Mutating an antibody Fv against the cobalamin-binding subunit of methylmalonyl-CoA mutase

The target is the C-terminal, cobalamin-binding subunit of a bacterial methylmalonyl-CoA mutase, an enzyme that uses vitamin B12.

Target sequence: MVMKSSRRIPRVLIAKIGLDGHNRGAQVVAYGLRDAGMEVIYTGIRQIAAGVAKTAVEEDVDVIGVSSMVGAHLAVLKRLKRELEALHAADIPVMMGGIIPEEDYDELRELGAGAIFPPGSEVKNIVQYILGVTNGIMDSGSSGNLVRQ

The binder is an antibody Fv, with a heavy chain (HC) and a light chain (LC), each numbered sequentially from its first residue.

Starting design: VH: EVQLQESGPSLVKPSQTLSLTCSVTGDSITKYDWSWIRKFPGNKLEYMGYIGDDGSTDYHPSLKSRISITRDTSKNQYYLQLNSVTTEDTATYYCASLSGLVWGAGTTVTVSS VL: DIVLTQSPATLSVTPGDSVSLSCRASQSIEESLHWYQQKSHESPRLLIKYADERASGIPSRFSGSGSGTDFTLSINSVETEDFGMYFCQQLSELPTTFGGGTKLEIK

Folding the sequences together gives this model.
């Protein structure tokens, strides 16, 4: 494995947007990502998109994972992408979790979802996605001084 | 395909406990968040509380001292208990998903002597 | 609690008219607003979710717009089955709250 000395530890923001207080799935994902060696920021429940975008920029995260109340997924992604664009951070990949009808997958991808993870998705698959999208960031060299602000 | 139906008494005396059942068909109640909402005479809608897919609850602050929402996953039902009712609790009671996508037919409960 | 103010309280129209119903929130709720129709002796029917997404099976004459604090439900060419009450609901924070309603009635 050639990359160990040049590899950046992924920083992942995990958030729940919407009224529901169910946090067990997000906590399991957060713990699983930490066990895989990632740096995880878990914002808690009942977040709004503007706050998630602000935290993502302030914490310099590599990936945002969000789940939402049933039926909110399109609205949440639209708003989150708009907030990230306003902060000049639209390049941060967003992965979507939770109960999402399969007929909405194409629209989510068109809106900029990098990945979609239904309930019961294995943490290893989430890890594989994150490592895949952060390789481009880590491939900028072992010097590690990226221009990205 | 998910359907909700309320059941329970139509008449309750003041100071008693109002108990309602929501029967859910078409999917497991453990997959979604479920609420109770009531409509007063005069067409005012009030969220009362919900029970989450994990069994956790949230209650409207004005009802918190006298409301309880519970479930029985083996019967695919969830329940409302409202203690110490007064005539001001007279309303049509609905079960609904927290998302608002599915509503029951509603059941009218009158509180009077 | 977030207060939703609906206006007008009553809107009298002739079938075929196009109308707009207003819902204003006491603070920003982003796009977290639902619109419901409720006819006499029926349960609420979700028309529009999250400000502008038509719910399944809702005719295209219904549309929603707005964000933040000001929201509009539009009905293009009102049909006789559209008369009844219309409610908005915010889903931004608990307790979730409803507007006072607009009655759409035949002139």
């Amino acid at each position: 494995m050639v990359m160990k000395s040049s590899r950046r530890i992924p920083r992942v923001l995990i958030a729940k947007i919407g009224l529901d207080g169910h946090n067990r799935g997000a906590q399991v994902v957060a713990y699983g990502l930490r066990d895989a060696g990632m740096e995880v920021i878990y914002t808690g429940i009942r977040q709004i998109a503007a706050g998630v975008a602000k935290t993502a920029v302030e914490e310099d995260v590599d990936v945002i994972g969000v789940s939402s109340m049933v039926g909110a997924h399109l609205a949440v992604l639209k708003r989150l992408k708009r907030e990230l664009e306003a902060l000049h951070a639209a390049d941060i990949p967003v992965m979507m979790g939770g109960i999402i009808p399969e007929e909405d997958y194409d629209e989510l991808r068109e809106l900029g979802a990098g990945a979609i993870f239904p309930p019961g998705s294995e943490v290893k698959n989430i890890v594989q996605y994150i490592l895949g999208v952060t390789n481009g960031i880590m491939d900028s060299g072992s010097s590690g001084n990226l221009v990205r602000q | 395909e998910v359907q909700l139906q309320e059941s329970g008494p139509s008449l309750v005396k003041p100071s008693q406990t109002l108990s309602l059942t929501c029967s859910v068909t078409g999917d497991s109640i453990t997959k979604y968040d479920w609420s109770w909402i009531r409509k007063f005479p005069g067409n005012k809608l009030e969220y009362m509380g919900y029970i989450g897919d994990d069994g956790s609850t949230d209650y409207h602050p004005s009802l918190k001292s006298r409301i309880s929402i519970t479930r029985d996953t083996s019967k695919n039902q969830y329940y409302l208990q409202l203690n110490s009712v007064t005539t001001e609790d007279t309303a049509t009671y609905y079960c609904a998903s927290l998302s608002g996508l599915v509503w029951g037919a509603g059941t009218t409960v009158t509180v009077s002597s | 609690d977030i207060v939703l103010t609906q206006s007008p309280a009553t809107l009298s129209v002739t079938p075929g008219d196009s109308v707009s119903l207003s819902c204003r929130a006491s603070q920003s709720i982003e796009e977290s607003l639902h619109w419901y129709q409720q006819k006499s002796h029926e349960s609420p029917r979700l028309l529009i979710k999250y400000a502008d997404e038509r719910a399944s099976g809702i005719p295209s004459r219904f549309s929603g717009s707005g964000s933040g604090t000001d929201f509009t439900l539009s009905i293009n060419s009102v049909e006789t089955e559209d008369f009844g009450m219309y409610f908005c609901q915010q889903l931004s924070e608990l307790p979730t709250t409803f507007g006072g309603g607009t009655k759409l009635e035949i002139k």

Everything below, structures and outcomes alike, was computed rather than measured, so a real experiment could disagree.

The site combines loops (L19, D20, G21, H22, R46, I48, M69, V70, G71) with helix residues (A49, A50, A72, L74, A75, R79, R82, E83). It offers greasy patches, exposed backbone and a few charges. In the starting model, HC covered the L19 to H22 loop and R46, while LC covered the helices and shared L19 and M69 with HC. Each round below was built on the running best, meaning the best design up to that point.

1. Round 1 combined HC L98→A with LC E93→V. HC L98, in CDR-H3, packed against the target's L19, D20 and M69, and LC E93, in CDR-L3, only grazed L19. Predicted affinity fell sharply, and the running best stayed as it was. The model gave no trustworthy placement for the variant, so its new contacts can't be read. A likely reason is that alanine is too small to fill the space leucine had filled, though the E93 change came along with it.

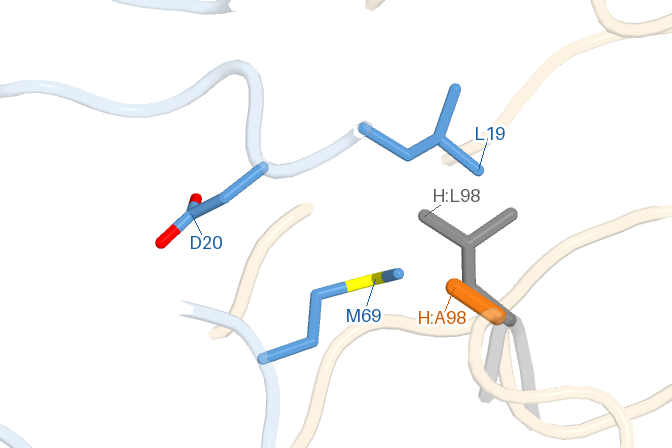
HC L98→A, with the target's L19, D20 and M69; the old side chain is gray, the new one orange and the target's residues blue. These views use one predicted model apiece and draw its polar contacts as dashes; a bond that most other predictions lack is treated as absent in the text.

2. Round 2 paired HC S99→I with LC Y50→R. HC S99 (CDR-H3) made slight contact with M69 and V70, while LC Y50 (CDR-L2) lay against G71, A72 and A75. The variant was predicted to bind far more weakly and was dropped. Its pose was too uncertain to show what either new residue did. Arginine probably suits this patch of glycine and alanines less well than an aromatic ring does, but the isoleucine may share the blame.

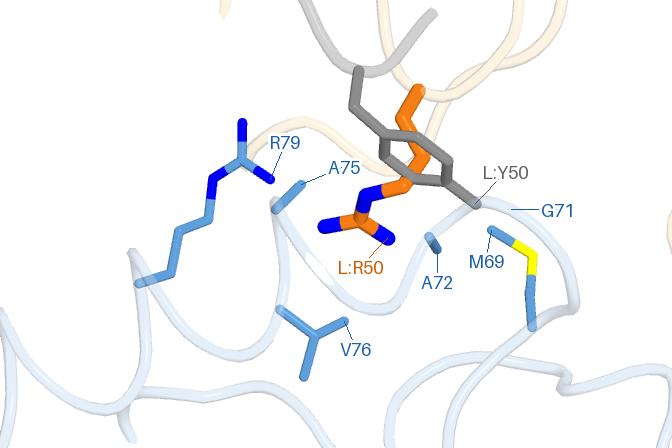
LC Y50→R, with the target's M69, G71, A72, A75, V76 and R79.

3. Round 3 carried LC E31→M and LC L91→F. E31, in CDR-L1, packed on R79 and formed salt bridges with R79 and R82; L91, in CDR-L3, packed on L19 and M69. The modelled interaction got much weaker, so neither mutation was kept. No reliable interface came out of the prediction. Methionine has no charge with which to pair the two arginines, a plausible cause, although the bulkier F91 can't be cleared.

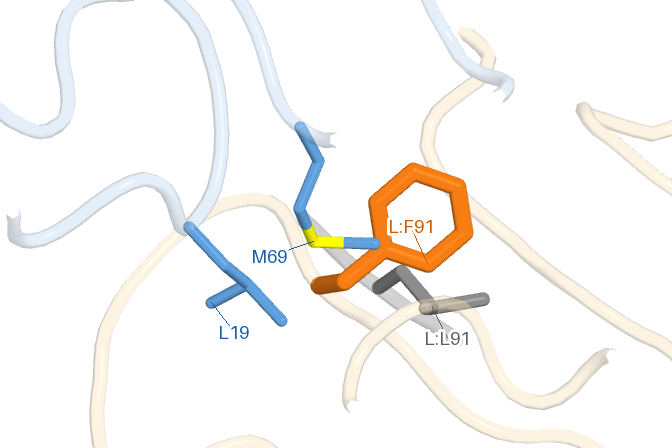
LC L91→F, with the target's L19 and M69.

4. Round 4 tried LC Y50→A together with LC T96→V. Y50 still rested on G71, A72 and A75, and T96 (CDR-L3) sat against L19. By the score this pair was greatly inferior, and the running best was unchanged. The model was again unsure where the binder sat. Losing the tyrosine's large ring would be expected to leave the helix surface poorly covered, and T96→V, a change of similar size, looks milder on paper; the round doesn't separate them.

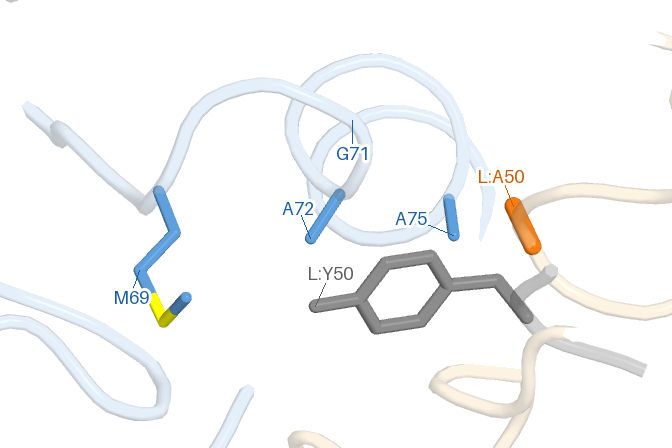
LC Y50→A, with the target's M69, G71, A72 and A75.

5. Round 5 made HC S99→D and LC S92→R. Both serines had only light contact, S99 with M69 and V70, S92 (CDR-L3) with L19. Predicted binding was greatly reduced, and both mutations were discarded. This time the contacts were readable: D99 still only brushed M69 and V70, R92 packed on I48, and LC E30 lost its own packing on I48. Placing charged side chains beside hydrophobic residues may have cost more than the added contact returned.

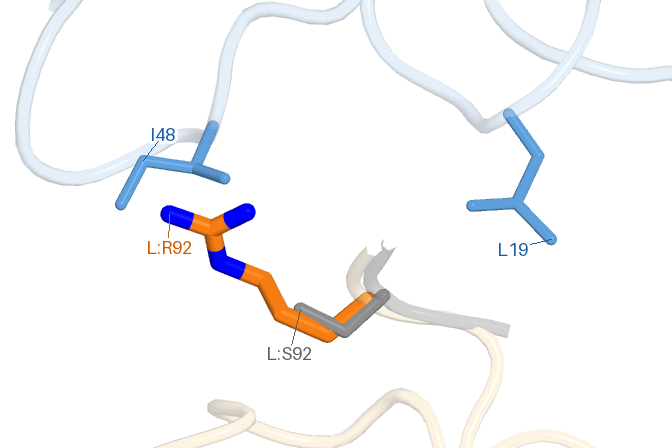
LC S92→R, with the target's L19 and I48.

6. Round 6 tested LC E53→M with LC L94→G. E53, in CDR-L2, packed on L74 and its side chain hydrogen-bonded to the backbone of A75; L94, in CDR-L3, packed on L19 and R46. Predicted affinity dropped by a wide margin, so the design did not move. The new contacts could not be resolved with confidence. Glycine has no side chain to replace leucine's packing and methionine can't stand in for a carboxylate's hydrogen bond, so either change could have hurt.

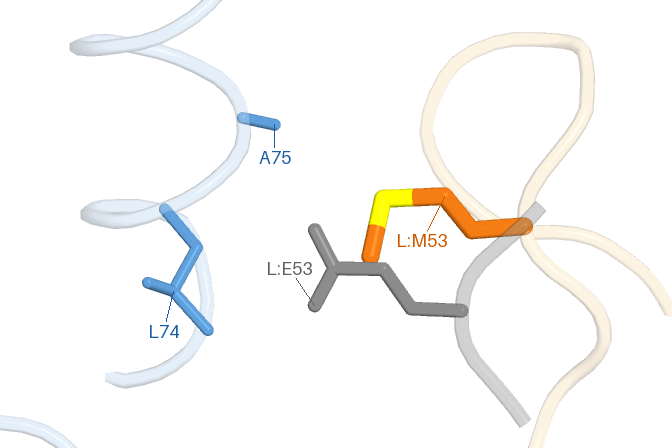
LC E53→M, with the target's L74 and A75.

7. Round 7 brought in HC Y32→K and LC S92→N. Y32, in CDR-H1, lightly touched V70, and S92 did the same to L19. The variant was predicted to bind much more weakly, leaving the running best in place. The model offered no dependable view of K32 or N92. A charged lysine is a poor match for a valine that an aromatic ring had been touching, which may be part of the answer.

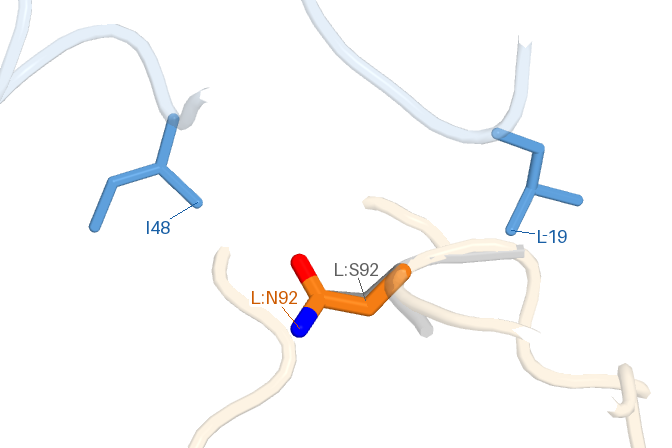
LC S92→N, with the target's L19 and I48.

8. Round 8 joined HC Y50→R to LC L91→E. The side chain of HC Y50, in CDR-H2, hydrogen-bonded to R46 and to the backbone of G21, while LC L91 packed on L19 and M69. The result was far inferior by the score, and nothing was carried forward. No firm contacts could be assigned to the new residues. Both swaps look unfavorable: R50 would put like charge near R46, and E91 would put a charge against greasy side chains.

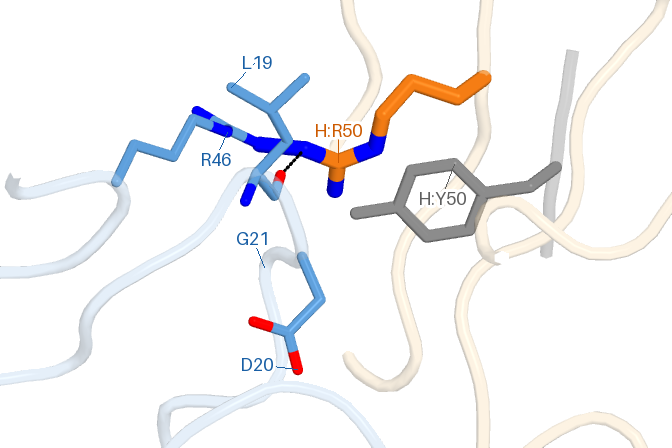
HC Y50→R, with the target's L19, D20, G21 and R46.

9. Round 9 changed HC L98→I and LC S32→M. L98 packed on L19, D20 and M69; S32, in CDR-L1, had no steady contact with the target. Predicted binding improved, and both mutations entered the running best. I98 kept its packing on L19 and D20 but not on M69, while M32 lightly touched M69 and A72. Elsewhere, HC D33 gained a hydrogen bond to the backbone of G21, and LC Y50 gained one to the backbone of V70. Isoleucine keeps leucine's size and greasiness, which may be why the change was tolerated, but the gain belongs to the pair.

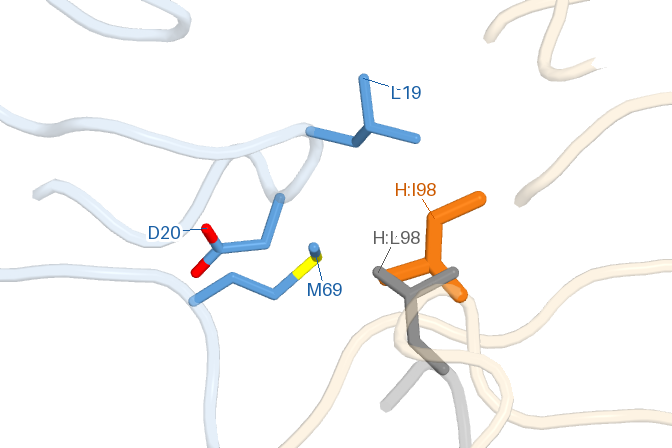
HC L98→I, with the target's L19, D20 and M69.

10. Round 10 put HC S99→I and LC S92→H on the updated design. S99 now packed on M69, and S92 lightly touched L19 and I48. The modelled interaction became far weaker, so both were rejected. Yet I99 packed on M69 and V70, and H92 packed on I48. What disappeared was LC E30's packing on A49 and its hydrogen bond to that residue's backbone. The larger side chains may have disturbed the fit nearby, so extra local contact was not enough.

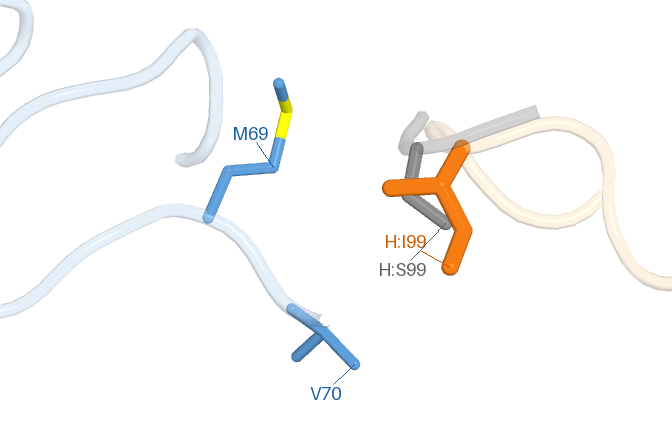
HC S99→I, with the target's M69 and V70.

11. Round 11 combined HC D33→E with LC T96→F. D33, in CDR-H1, packed on D20 despite the like charge and hydrogen-bonded to the backbone of G21; T96 packed on L19. Predicted affinity fell steeply, and the running best stood. The variant's pose was not reliable enough to list contacts. Glutamate keeps the charge but is longer, so a tight fit beside D20 may have been lost, with the much bulkier F96 an equally possible culprit.

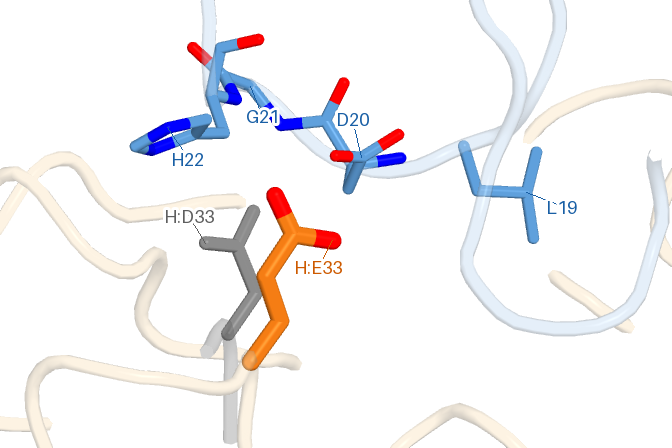
HC D33→E, laid onto the earlier design's pose, with the target's L19, D20, G21 and H22.

12. Round 12 introduced HC Y50→H and LC E93→Q. Y50 hydrogen-bonded to R46 and packed on it, while E93 only grazed L19. This variant was predicted to bind more tightly, and both mutations were carried forward. H50 kept the hydrogen bond to R46 without the packing, and Q93 touched L19 as lightly as before. These contacts don't explain the gain; at most, they show that the smaller histidine can preserve the polar link to R46.

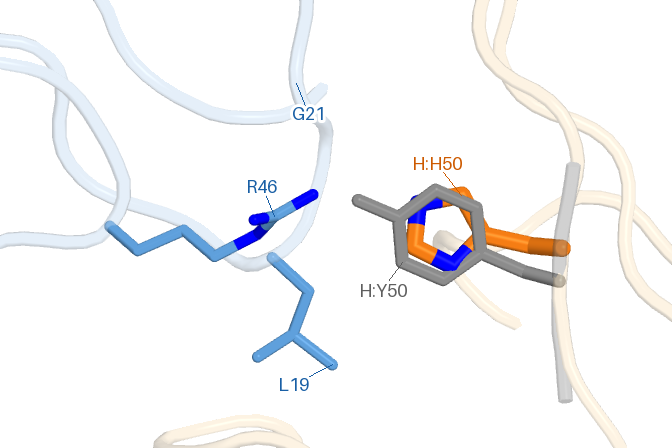
HC Y50→H, with the target's L19, G21 and R46.

13. Round 13 tried HC S99→M and LC E53→D. S99 packed on M69, and E53 now had only slight contact with G71, L74 and A75. By the score the variant was much inferior, and it was set aside. M99 still packed on M69, but D53 had no steady contact. HC D54 gained contact with H22, while HC D33 lost both its packing on D20 and its bond to G21, and I98 lost D20. The bulkier methionine may have shifted the heavy chain, though E53→D was changed too.

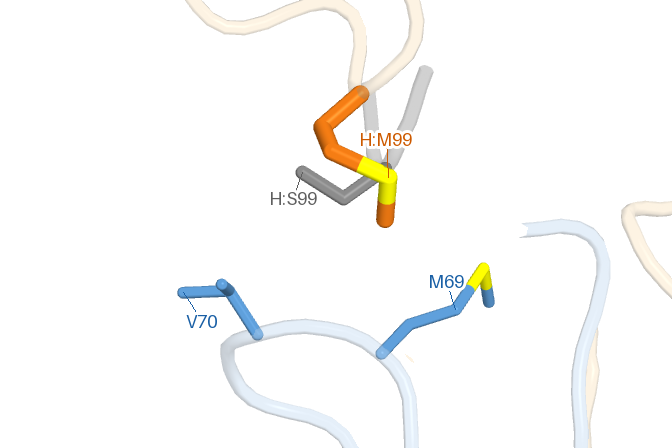
HC S99→M, with the target's M69 and V70.

14. Round 14 altered two heavy-chain positions, D33→Y and S99→V. D33 packed on D20 and bonded to the backbone of G21; S99 packed on M69. Predicted binding was again greatly reduced, and the running best did not change. Y33 packed on D20 and hydrogen-bonded to it, and V99 still packed on M69. However, HC Y32 lost V70 and HC D53 lost H22. Removing the like charge at D20 did not rescue the design, perhaps because the larger side chains displaced their neighbors.

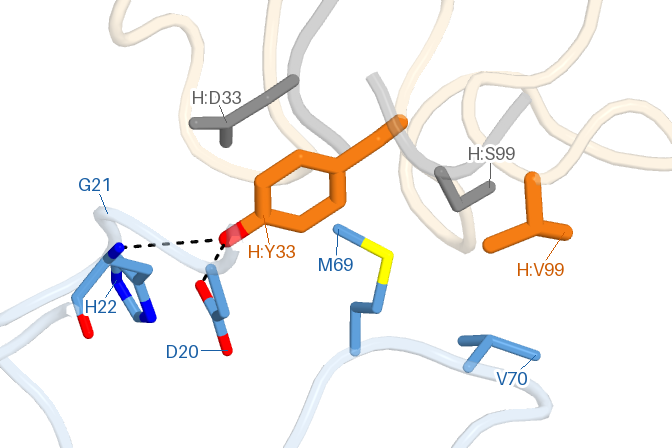
HC D33→Y and S99→V, with the target's D20, G21, H22, M69 and V70.

15. Round 15 made LC L33→F and LC S92→I. L33, in CDR-L1, had no steady contact with the target, and S92 lightly touched L19 and I48. The modelled interaction got stronger, and both mutations joined the running best. I92 packed on I48, and LC M32 now packed on A72, while T96 lost its packing on L19. F33 still had no steady contact. A greasy side chain facing I48 is a sensible source of the gain, but F33's share is unknown.

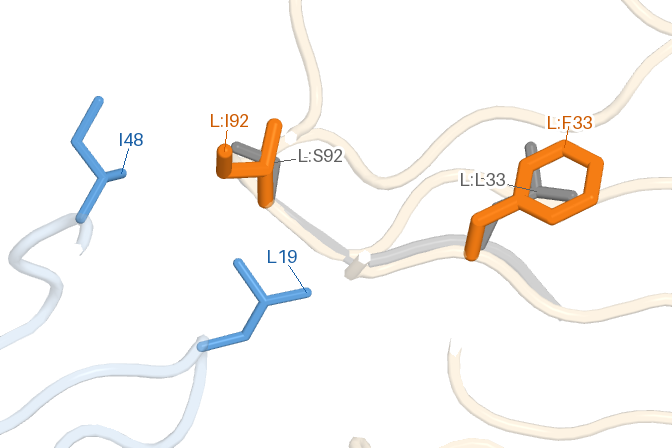
LC S92→I and L33→F, with the target's L19 and I48.

That was the last round, and its variant is the overall best, predicted to bind far more tightly than the start. It carries HC Y50→H and L98→I, plus LC S32→M, L33→F, S92→I and E93→Q.

Final design: VH: EVQLQESGPSLVKPSQTLSLTCSVTGDSITKYDWSWIRKFPGNKLEYMGHIGDDGSTDYHPSLKSRISITRDTSKNQYYLQLNSVTTEDTATYYCASISGLVWGAGTTVTVSS VL: DIVLTQSPATLSVTPGDSVSLSCRASQSIEEMFHWYQQKSHESPRLLIKYADERASGIPSRFSGSGSGTDFTLSINSVETEDFGMYFCQQLIQLPTTFGGGTKLEIK

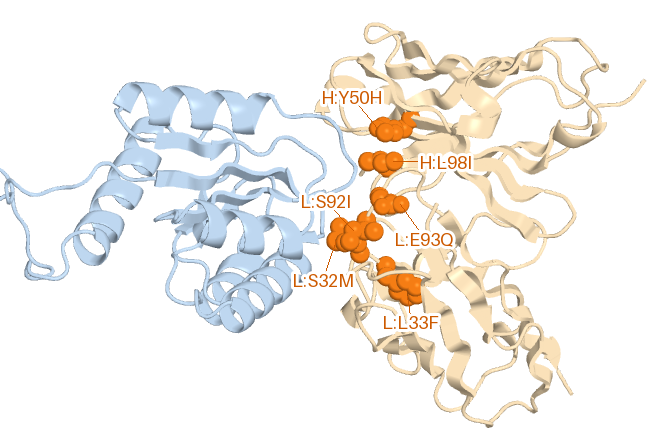
The whole final complex, with the target pale blue, the binder pale orange and the side chains that differ from the start as orange spheres.

What does this target want from a binder? Almost every round changed two residues, so these are leanings of the predictions, not proven rules.

On the heavy chain, they favor a mid-sized greasy residue at 98, against L19 and D20: isoleucine came through, while alanine was in a losing pair. Position 99 favors small serine, since D, I, M and V all appeared in losing pairs. Position 33 favors aspartate, which reaches the backbone of G21; E and Y both fared badly. At 50, a side chain that can hydrogen-bond to R46 without a fixed positive charge looks best, and D53 is worth keeping for H22.

On the light chain, keep Y50 over G71, A72 and A75, and E31 for R79 and R82. L91 and L94 supply greasy packing near M69, L19 and R46. Position 92 favors isoleucine against I48; R and H packed there too, but in designs that lost badly. Methionine at 32 fits beside A72.

Avoid charges facing the greasy patches, extra bulk at HC 99, and judging a mutation by its own new contacts alone: several variants gained local packing and still scored far worse.